Our target was a universal stress protein from Flavobacteriales. Its site lay near the C-terminus, where a strand ran alongside helices and loops.

The target sequence: MKTIVLPIDFSERSEFLIDEAVKFAKEVNAKISLIHVAPLDIGFAIGDMGFQYFPEVEKSEIKEELLQLSRLEQRVTSQNIQCDHLLKQGDAASIILEYAEEKNADYLVIGSHGRSGMYDVFIGSLTKSITKKSTIPVLVVPIQQ

The starting minibinder, 81 residues long: SMSPVGKEIERVLDQIFEIGMRENIKFWYIRTRGGGAAVNIFFPDGKRARIAKIASGLNEKEKNEVFLEVIRRALSYLRSR

The predicted pose of the binder on its target:
Amino acid sequence: MKTIVLPIDFSERSEFLIDEAVKFAKEVNAKISLIHVAPLDIGFAIGDMGFQYFPEVEKSEIKEELLQLSRLEQRVTSQNIQCDHLLKQGDAASIILEYAEEKNADYLVIGSHGRSGMYDVFIGSLTKSITKKSTIPVLVVPIQQ
Amino acid sequence: SMSPVGKEIERVLDQIFEIGMRENIKFWYIRTRGGGAAVNIFFPDGKRARIAKIASGLNEKEKNEVFLEVIRRALSYLRSR
């Protein structure tokens, strides 16, 4: 059974990207491993003393992201594809490439960008970096809106 | 800091991604251990194209130069349709 690594950013387009990855997984007889890489500055916000770290905000955000990963995993498994998920913090491109290596992944599936916005900038820059550096095939799916 | 070839690769990929978004085109990027590269292009009407260069025994700089050549050819193909 082949393995697909699928980076997720929790945008409105994440469900579309998942459904496209499921179609591909069925074609190639693969399971899907979801990964989200949270930024290192999660938990920082504007407070009374300017830009500050709030540990309870970090814990709350990580809990919410894990819940969203579980929901997206259920979307995959409800379509009869084996799925797991992982949340990490750090440099997204490096972590995703390392995870693909650890899983002995056969494919990376990622969305493309062409729009402004935090997720558009994050995914677009990440997609270019992964496509440039990857030693396994990368399927770039156009994200429609 | 990123190398000049690396910067050019990202510049070309950005242009290909923009065309893909506009025209709903999927791209399959393949790089081999020997330094060959391919881009498979999947059009929404079911047509397919492949741009490829076979190579072996290349060092890291040469691998990146081959990849850049292949994606430049893919971009040129997309623009000339």

Every structure and outcome here was computed, and none came from an assay.

The binder's first helix laid I9, E10, L13, D14 and F17 against the target helix carrying K128, T131 and K132. Its first strand paired with the target's, through backbone hydrogen bonds from F27 and Y29 to target V140 and V138. Each variant was made from the best design so far, which I'll call the parent, and all mutations were in the binder.

## W28I

Relative to the starting design, W28I made the predicted interaction much stronger. On the binder's first strand, tryptophan had rested against target F24, Y107 and P137. Isoleucine kept F24 and traded the others for L139, while binder M21 picked up target S112. A compact, beta-branched side chain probably suited both the strand and this hydrophobic patch. This variant became the parent.

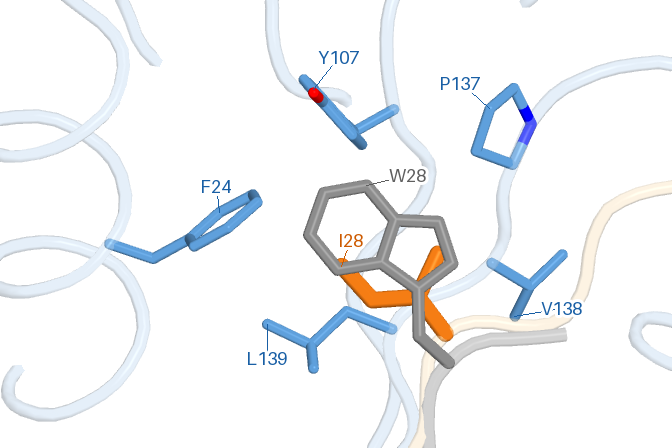
W28I is shown with the old side chain in gray, the new in orange, and target F24, Y107, P137 and L139 in blue. Throughout, dashed lines are the polar contacts of just the one model drawn; only those that persist from model to model count as bonds in the text.

## E10D

For E10D, predicted affinity went up. In the first helix, aspartate kept glutamate's salt bridge to target K132 and its packing against K128, but no longer packed against K132. Binder M21 also exchanged target S112 and P142 for Q144. The shorter acid may have held the charge pair with less flexibility to lose. E10D was carried forward.

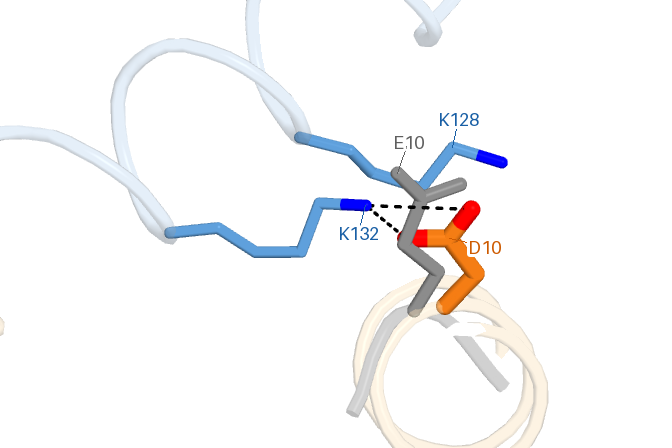
E10D appears beside target K128 and K132.

## L13H/I25K

What happened with L13H/I25K was that predicted binding fell sharply. Helix residue L13 had sat against target K128 and T131, and loop residue I25 had grazed target V140 and P142. The variant could not be placed reliably. Making two hydrophobic positions polar may have disrupted packing, but I can't assign the loss to either one.

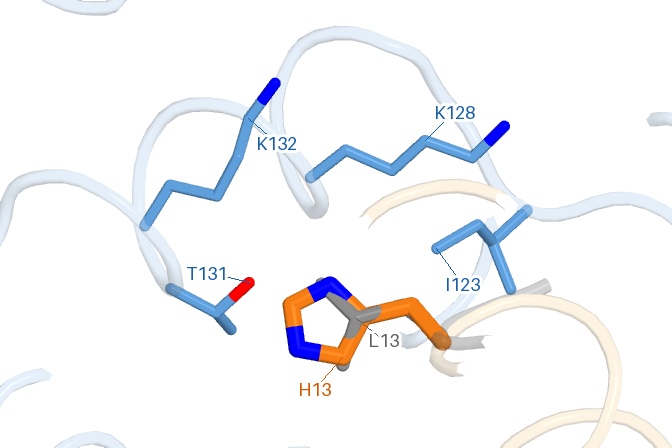
L13H is drawn with target I123, K128, T131 and K132.

## K26F

The K26F variant showed essentially unchanged predicted binding. This strand position gave up a salt bridge to target E20 and instead lay against E20, L139, V141 and P142. The added nonpolar contact plausibly offset the lost charge pair, and the parent stayed.

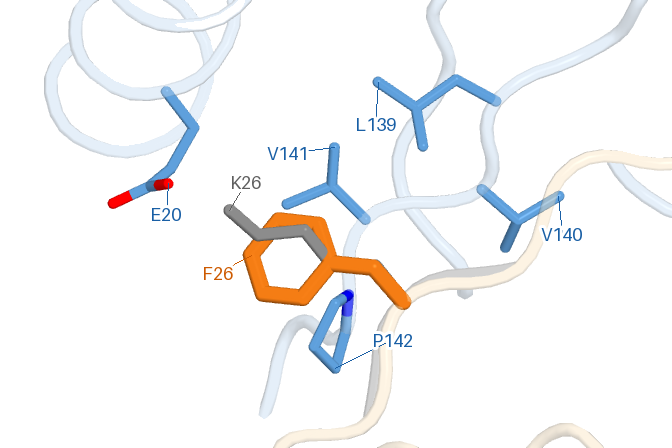
K26F is shown among target E20, L139, V141 and P142.

## D10Q/N24I

Compared with the parent, D10Q/N24I made the modelled interaction far weaker, with no dependable pose. Neutral glutamine could not preserve the helix's salt bridge to target K132, while isoleucine replaced a loop asparagine that only brushed target P142. Lost charge, a strained loop or both could have been responsible.

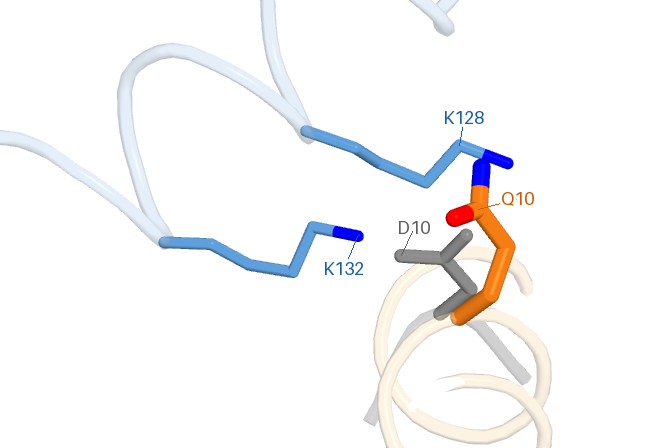
D10Q is laid onto the parent's pose beside target K128 and K132.

## M21D/K26F

With M21D/K26F, computed affinity rose. In the first helix, methionine had touched target H113, I143 and Q144. Aspartate formed hydrogen bonds to target S112 and the backbone of I143, and packed against P142 and I143. Binder F26 again swapped its salt bridge for packing along the target strand.

Since K26F alone had been neutral, the new hydrogen bonds were the likelier source of the gain, although the mutations may have cooperated. Both entered the parent.

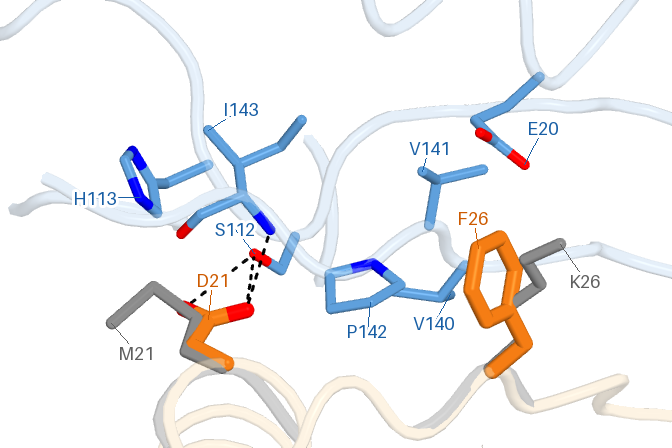
M21D/K26F appears with target E20, S112, H113, V141, P142 and I143.

## S56K

When S56K came in, predicted binding stayed put. Neither serine nor lysine made lasting contact with the target from this loop, so the added charge presumably had no partner. The mutation was not kept.

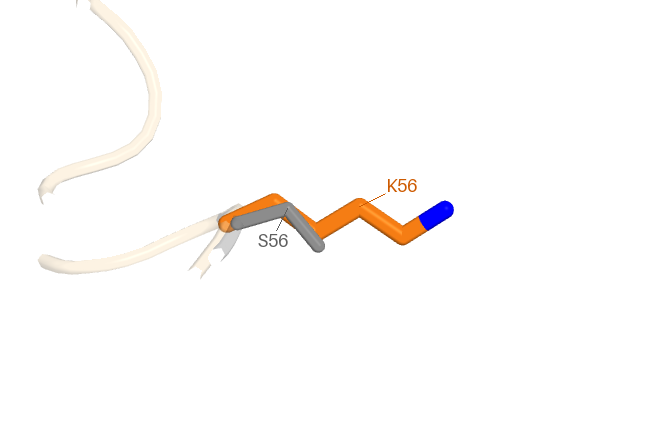
S56K is shown with no target residue near enough to draw.

## N24Y

The N24Y variant showed greatly reduced predicted binding. Asparagine had only skimmed target P142, yet tyrosine left no trustworthy pose, so the contacts did not explain the loss. Asparagine can adopt turn geometries that most residues disfavor, and a role in shaping this loop would also fit D10Q/N24I.

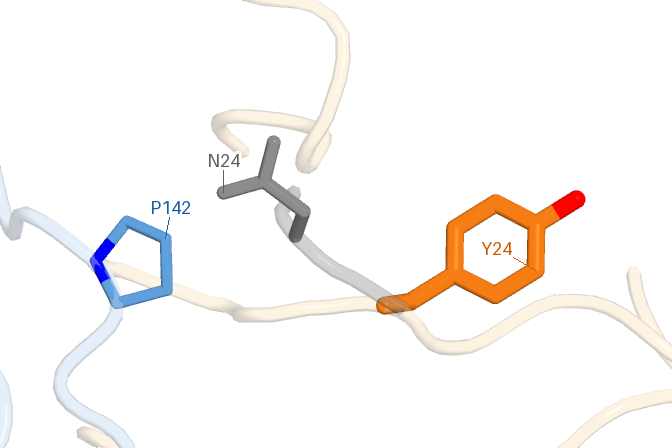
N24Y is overlaid on the parent's pose near target P142.

## R33P

Against the parent, R33P made the predicted interaction neither stronger nor weaker. This loop arginine had made a glancing contact with target T135, which proline lost. It apparently mattered little, and the parent stood.

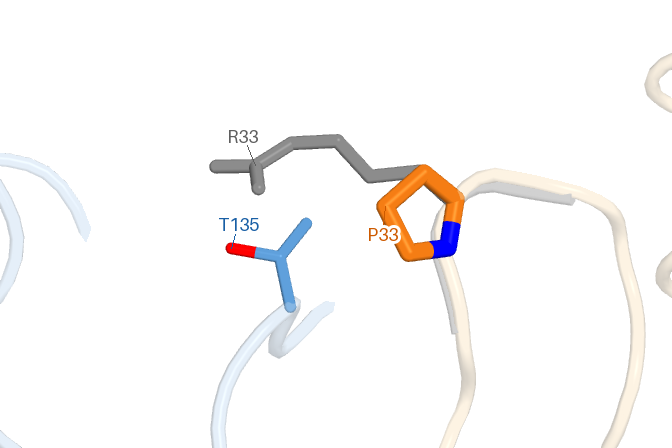
R33P is drawn beside target T135.

## G6E

For G6E, expected affinity was flat. Glycine, early in the first helix, had just reached target K132. An acid might have paired with that lysine, but glutamate found no stable contact and was left behind.

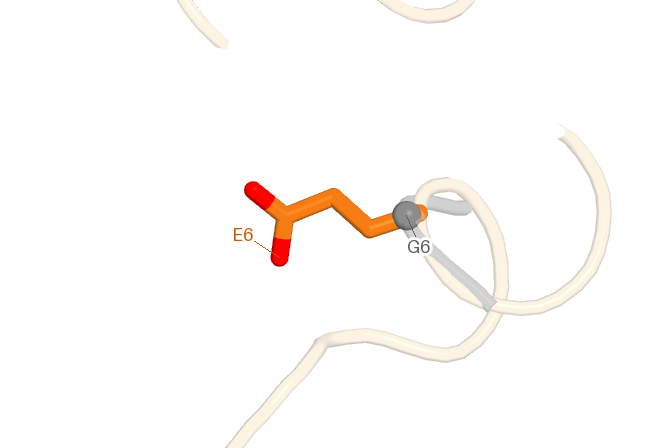
G6E appears without any target residue in drawing range.

## I25T/F26I

What I25T/F26I did to predicted binding was to lower it steeply. The pose shifted: T25 lost the loop's light touch on target V140 and P142, and I26 left the patch around target L139 and V141, merely grazing target I46. Binder D21 and I28 lost their packing against target I143 and F24, and binder R48 lost a salt bridge to target E27. The pair may have unsettled the entry to the binder's strand, though neither mutation was tested alone.

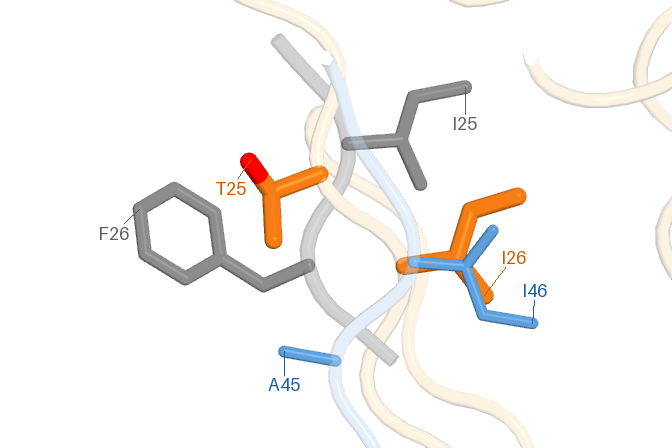
I25T/F26I is shown near target A45 and I46, with the old binder laid onto the new pose.

## F27W/Y29F

The F27W/Y29F variant showed about the same modelled binding as the parent. Both strand positions kept their backbone hydrogen bonds, and tryptophan added packing against target V140. Meanwhile, binder F17 lost target K128, and binder R48 lost its pairing with target E27. Gains and losses may have cancelled, and neither mutation was retained.

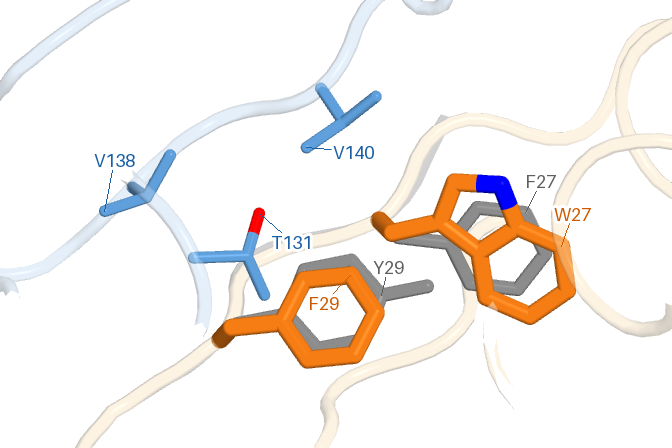
F27W/Y29F is drawn with target T131, V138 and V140.

## F26K/Y29L

Relative to the parent, F26K/Y29L left the predicted interaction about as strong. Lysine restored the salt bridge to target E20. Leucine kept target T131 and the backbone bond to V138 but lost V140. Binder L13 and F17 shed some packing, while binder R33 gained target T135. The parent stayed, and the tolerance for lysine again suggested that D21 had driven the earlier gain.

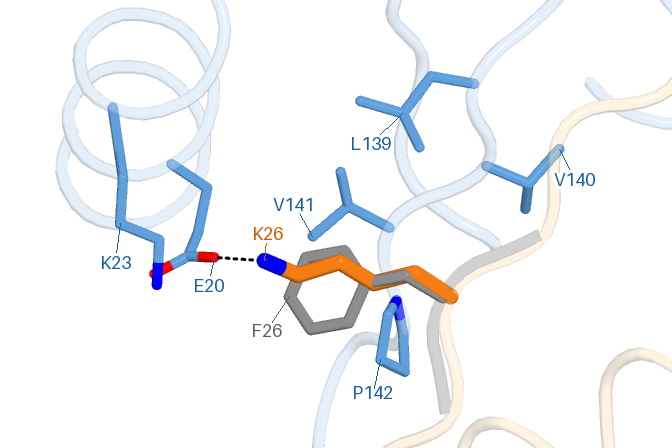
F26K appears among target E20, K23, L139 and P142.

## L13V/I25F

With L13V/I25F, computed affinity dropped a long way, and no convincing pose emerged. Valine shortened a side chain that had met target K128 and T131, and it generally suits helices less well. Phenylalanine added bulk to the loop near target V140 and P142. Both were hydrophobic, so shape probably mattered at one or both positions.

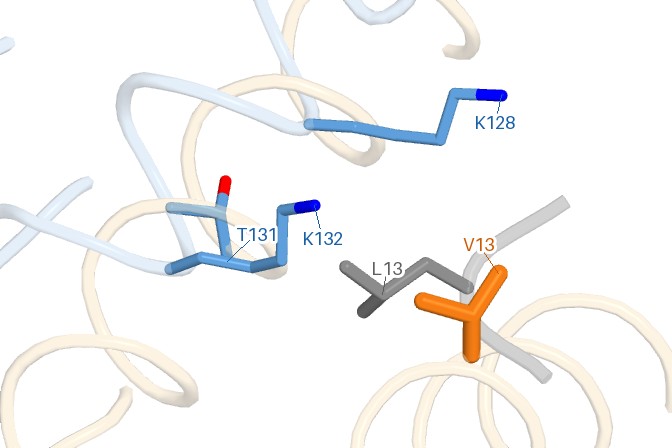
L13V is laid onto the parent's pose beside target K128, T131 and K132.

## G20W

What followed G20W was a large fall in predicted binding. This glycine in the first helix had lain just within reach of target P142, and with tryptophan the binder had no reliable placement. There was probably too little room for the ring, either at the interface or within the binder.

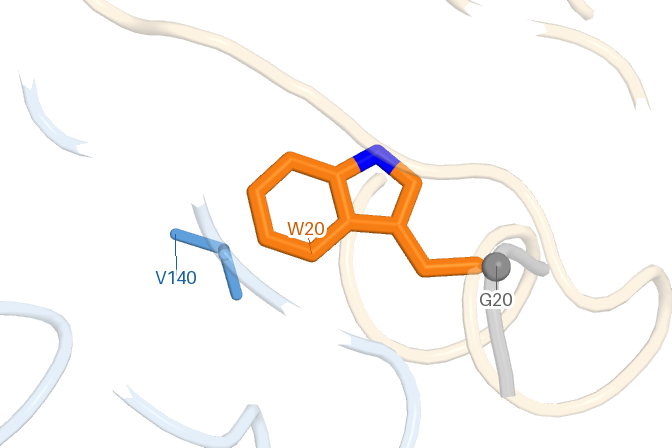
G20W is shown near target V140.

## Y29F

The Y29F variant showed no real change in predicted binding. Like tyrosine, phenylalanine lay against target T131 and V140 and kept the backbone bond to V138. The hydroxyl seemed dispensable, but removing it earned no place in the parent.

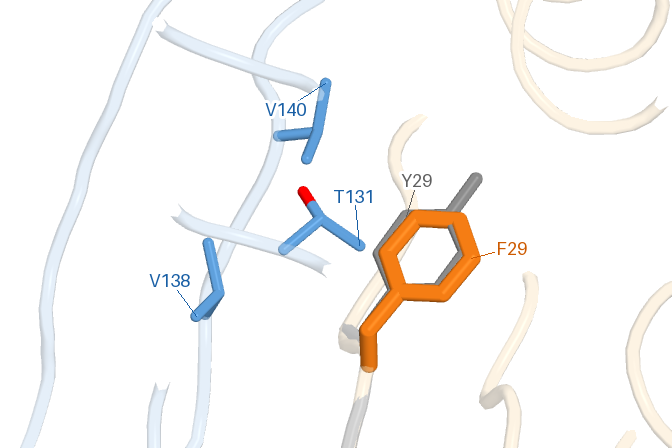
Y29F is drawn alongside target T131, V138 and V140.

## F67Q

Set against the parent, F67Q neither strengthened nor weakened the modelled interaction. From the second helix, phenylalanine had brushed target T131 and K132, whereas glutamine hydrogen-bonded to the backbone of T131. That bond may only have repaid the cost of displacing water, and the mutation was not kept.

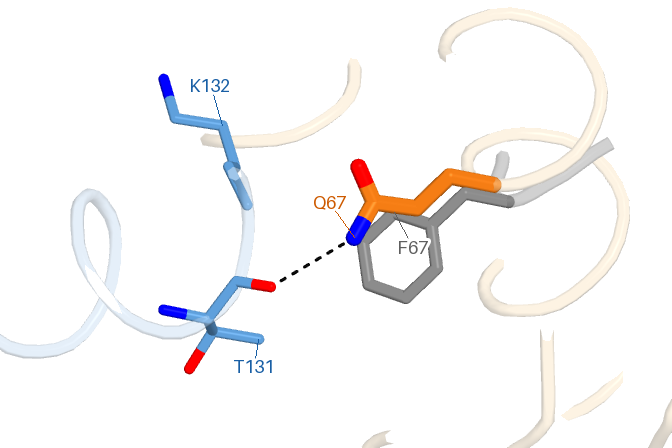
F67Q appears next to target T131 and K132.

## What this target wants

The best design carried E10D/M21D/K26F/W28I. It was predicted to bind far better than the start, with a confidently modelled interface.

Its sequence: SMSPVGKEIDRVLDQIFEIGDRENIFFIYIRTRGGGAAVNIFFPDGKRARIAKIASGLNEKEKNEVFLEVIRRALSYLRSR

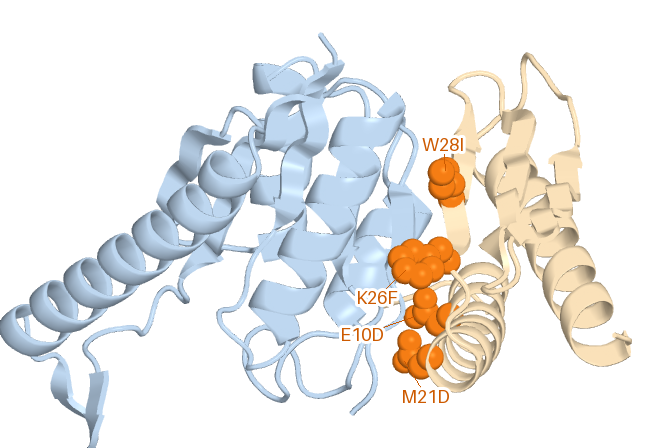
The final complex is shown with the target in pale blue, the binder in pale orange, and side chains that differ from the start as orange spheres.

The predictions favored a binder that gripped with a helix and a strand. On the helix, that meant acids at 10 and 14 facing target K132 and K128, with aspartate preferred to glutamate at 10, and hydrophobic packing from I9, L13 and F17. Aspartate at 21, introduced together with F26, supplied hydrogen bonds to the target's loops.

On the strand, they favored backbone pairing from positions 27 and 29 to target V140 and V138, with some latitude among hydrophobic side chains. Isoleucine was much preferred to tryptophan at 28, against target F24 and L139. Position 26 accepted either phenylalanine for packing or lysine for a salt bridge to target E20. The mutations at peripheral positions 6, 33, 56 and 67 offered no predicted gain.

Finally, the predictions argued against large aromatics in place of binder G20 or N24. They also suggested caution about neutralizing D10, replacing L13 or I25, or putting isoleucine at 26, although those warnings all came from paired mutations.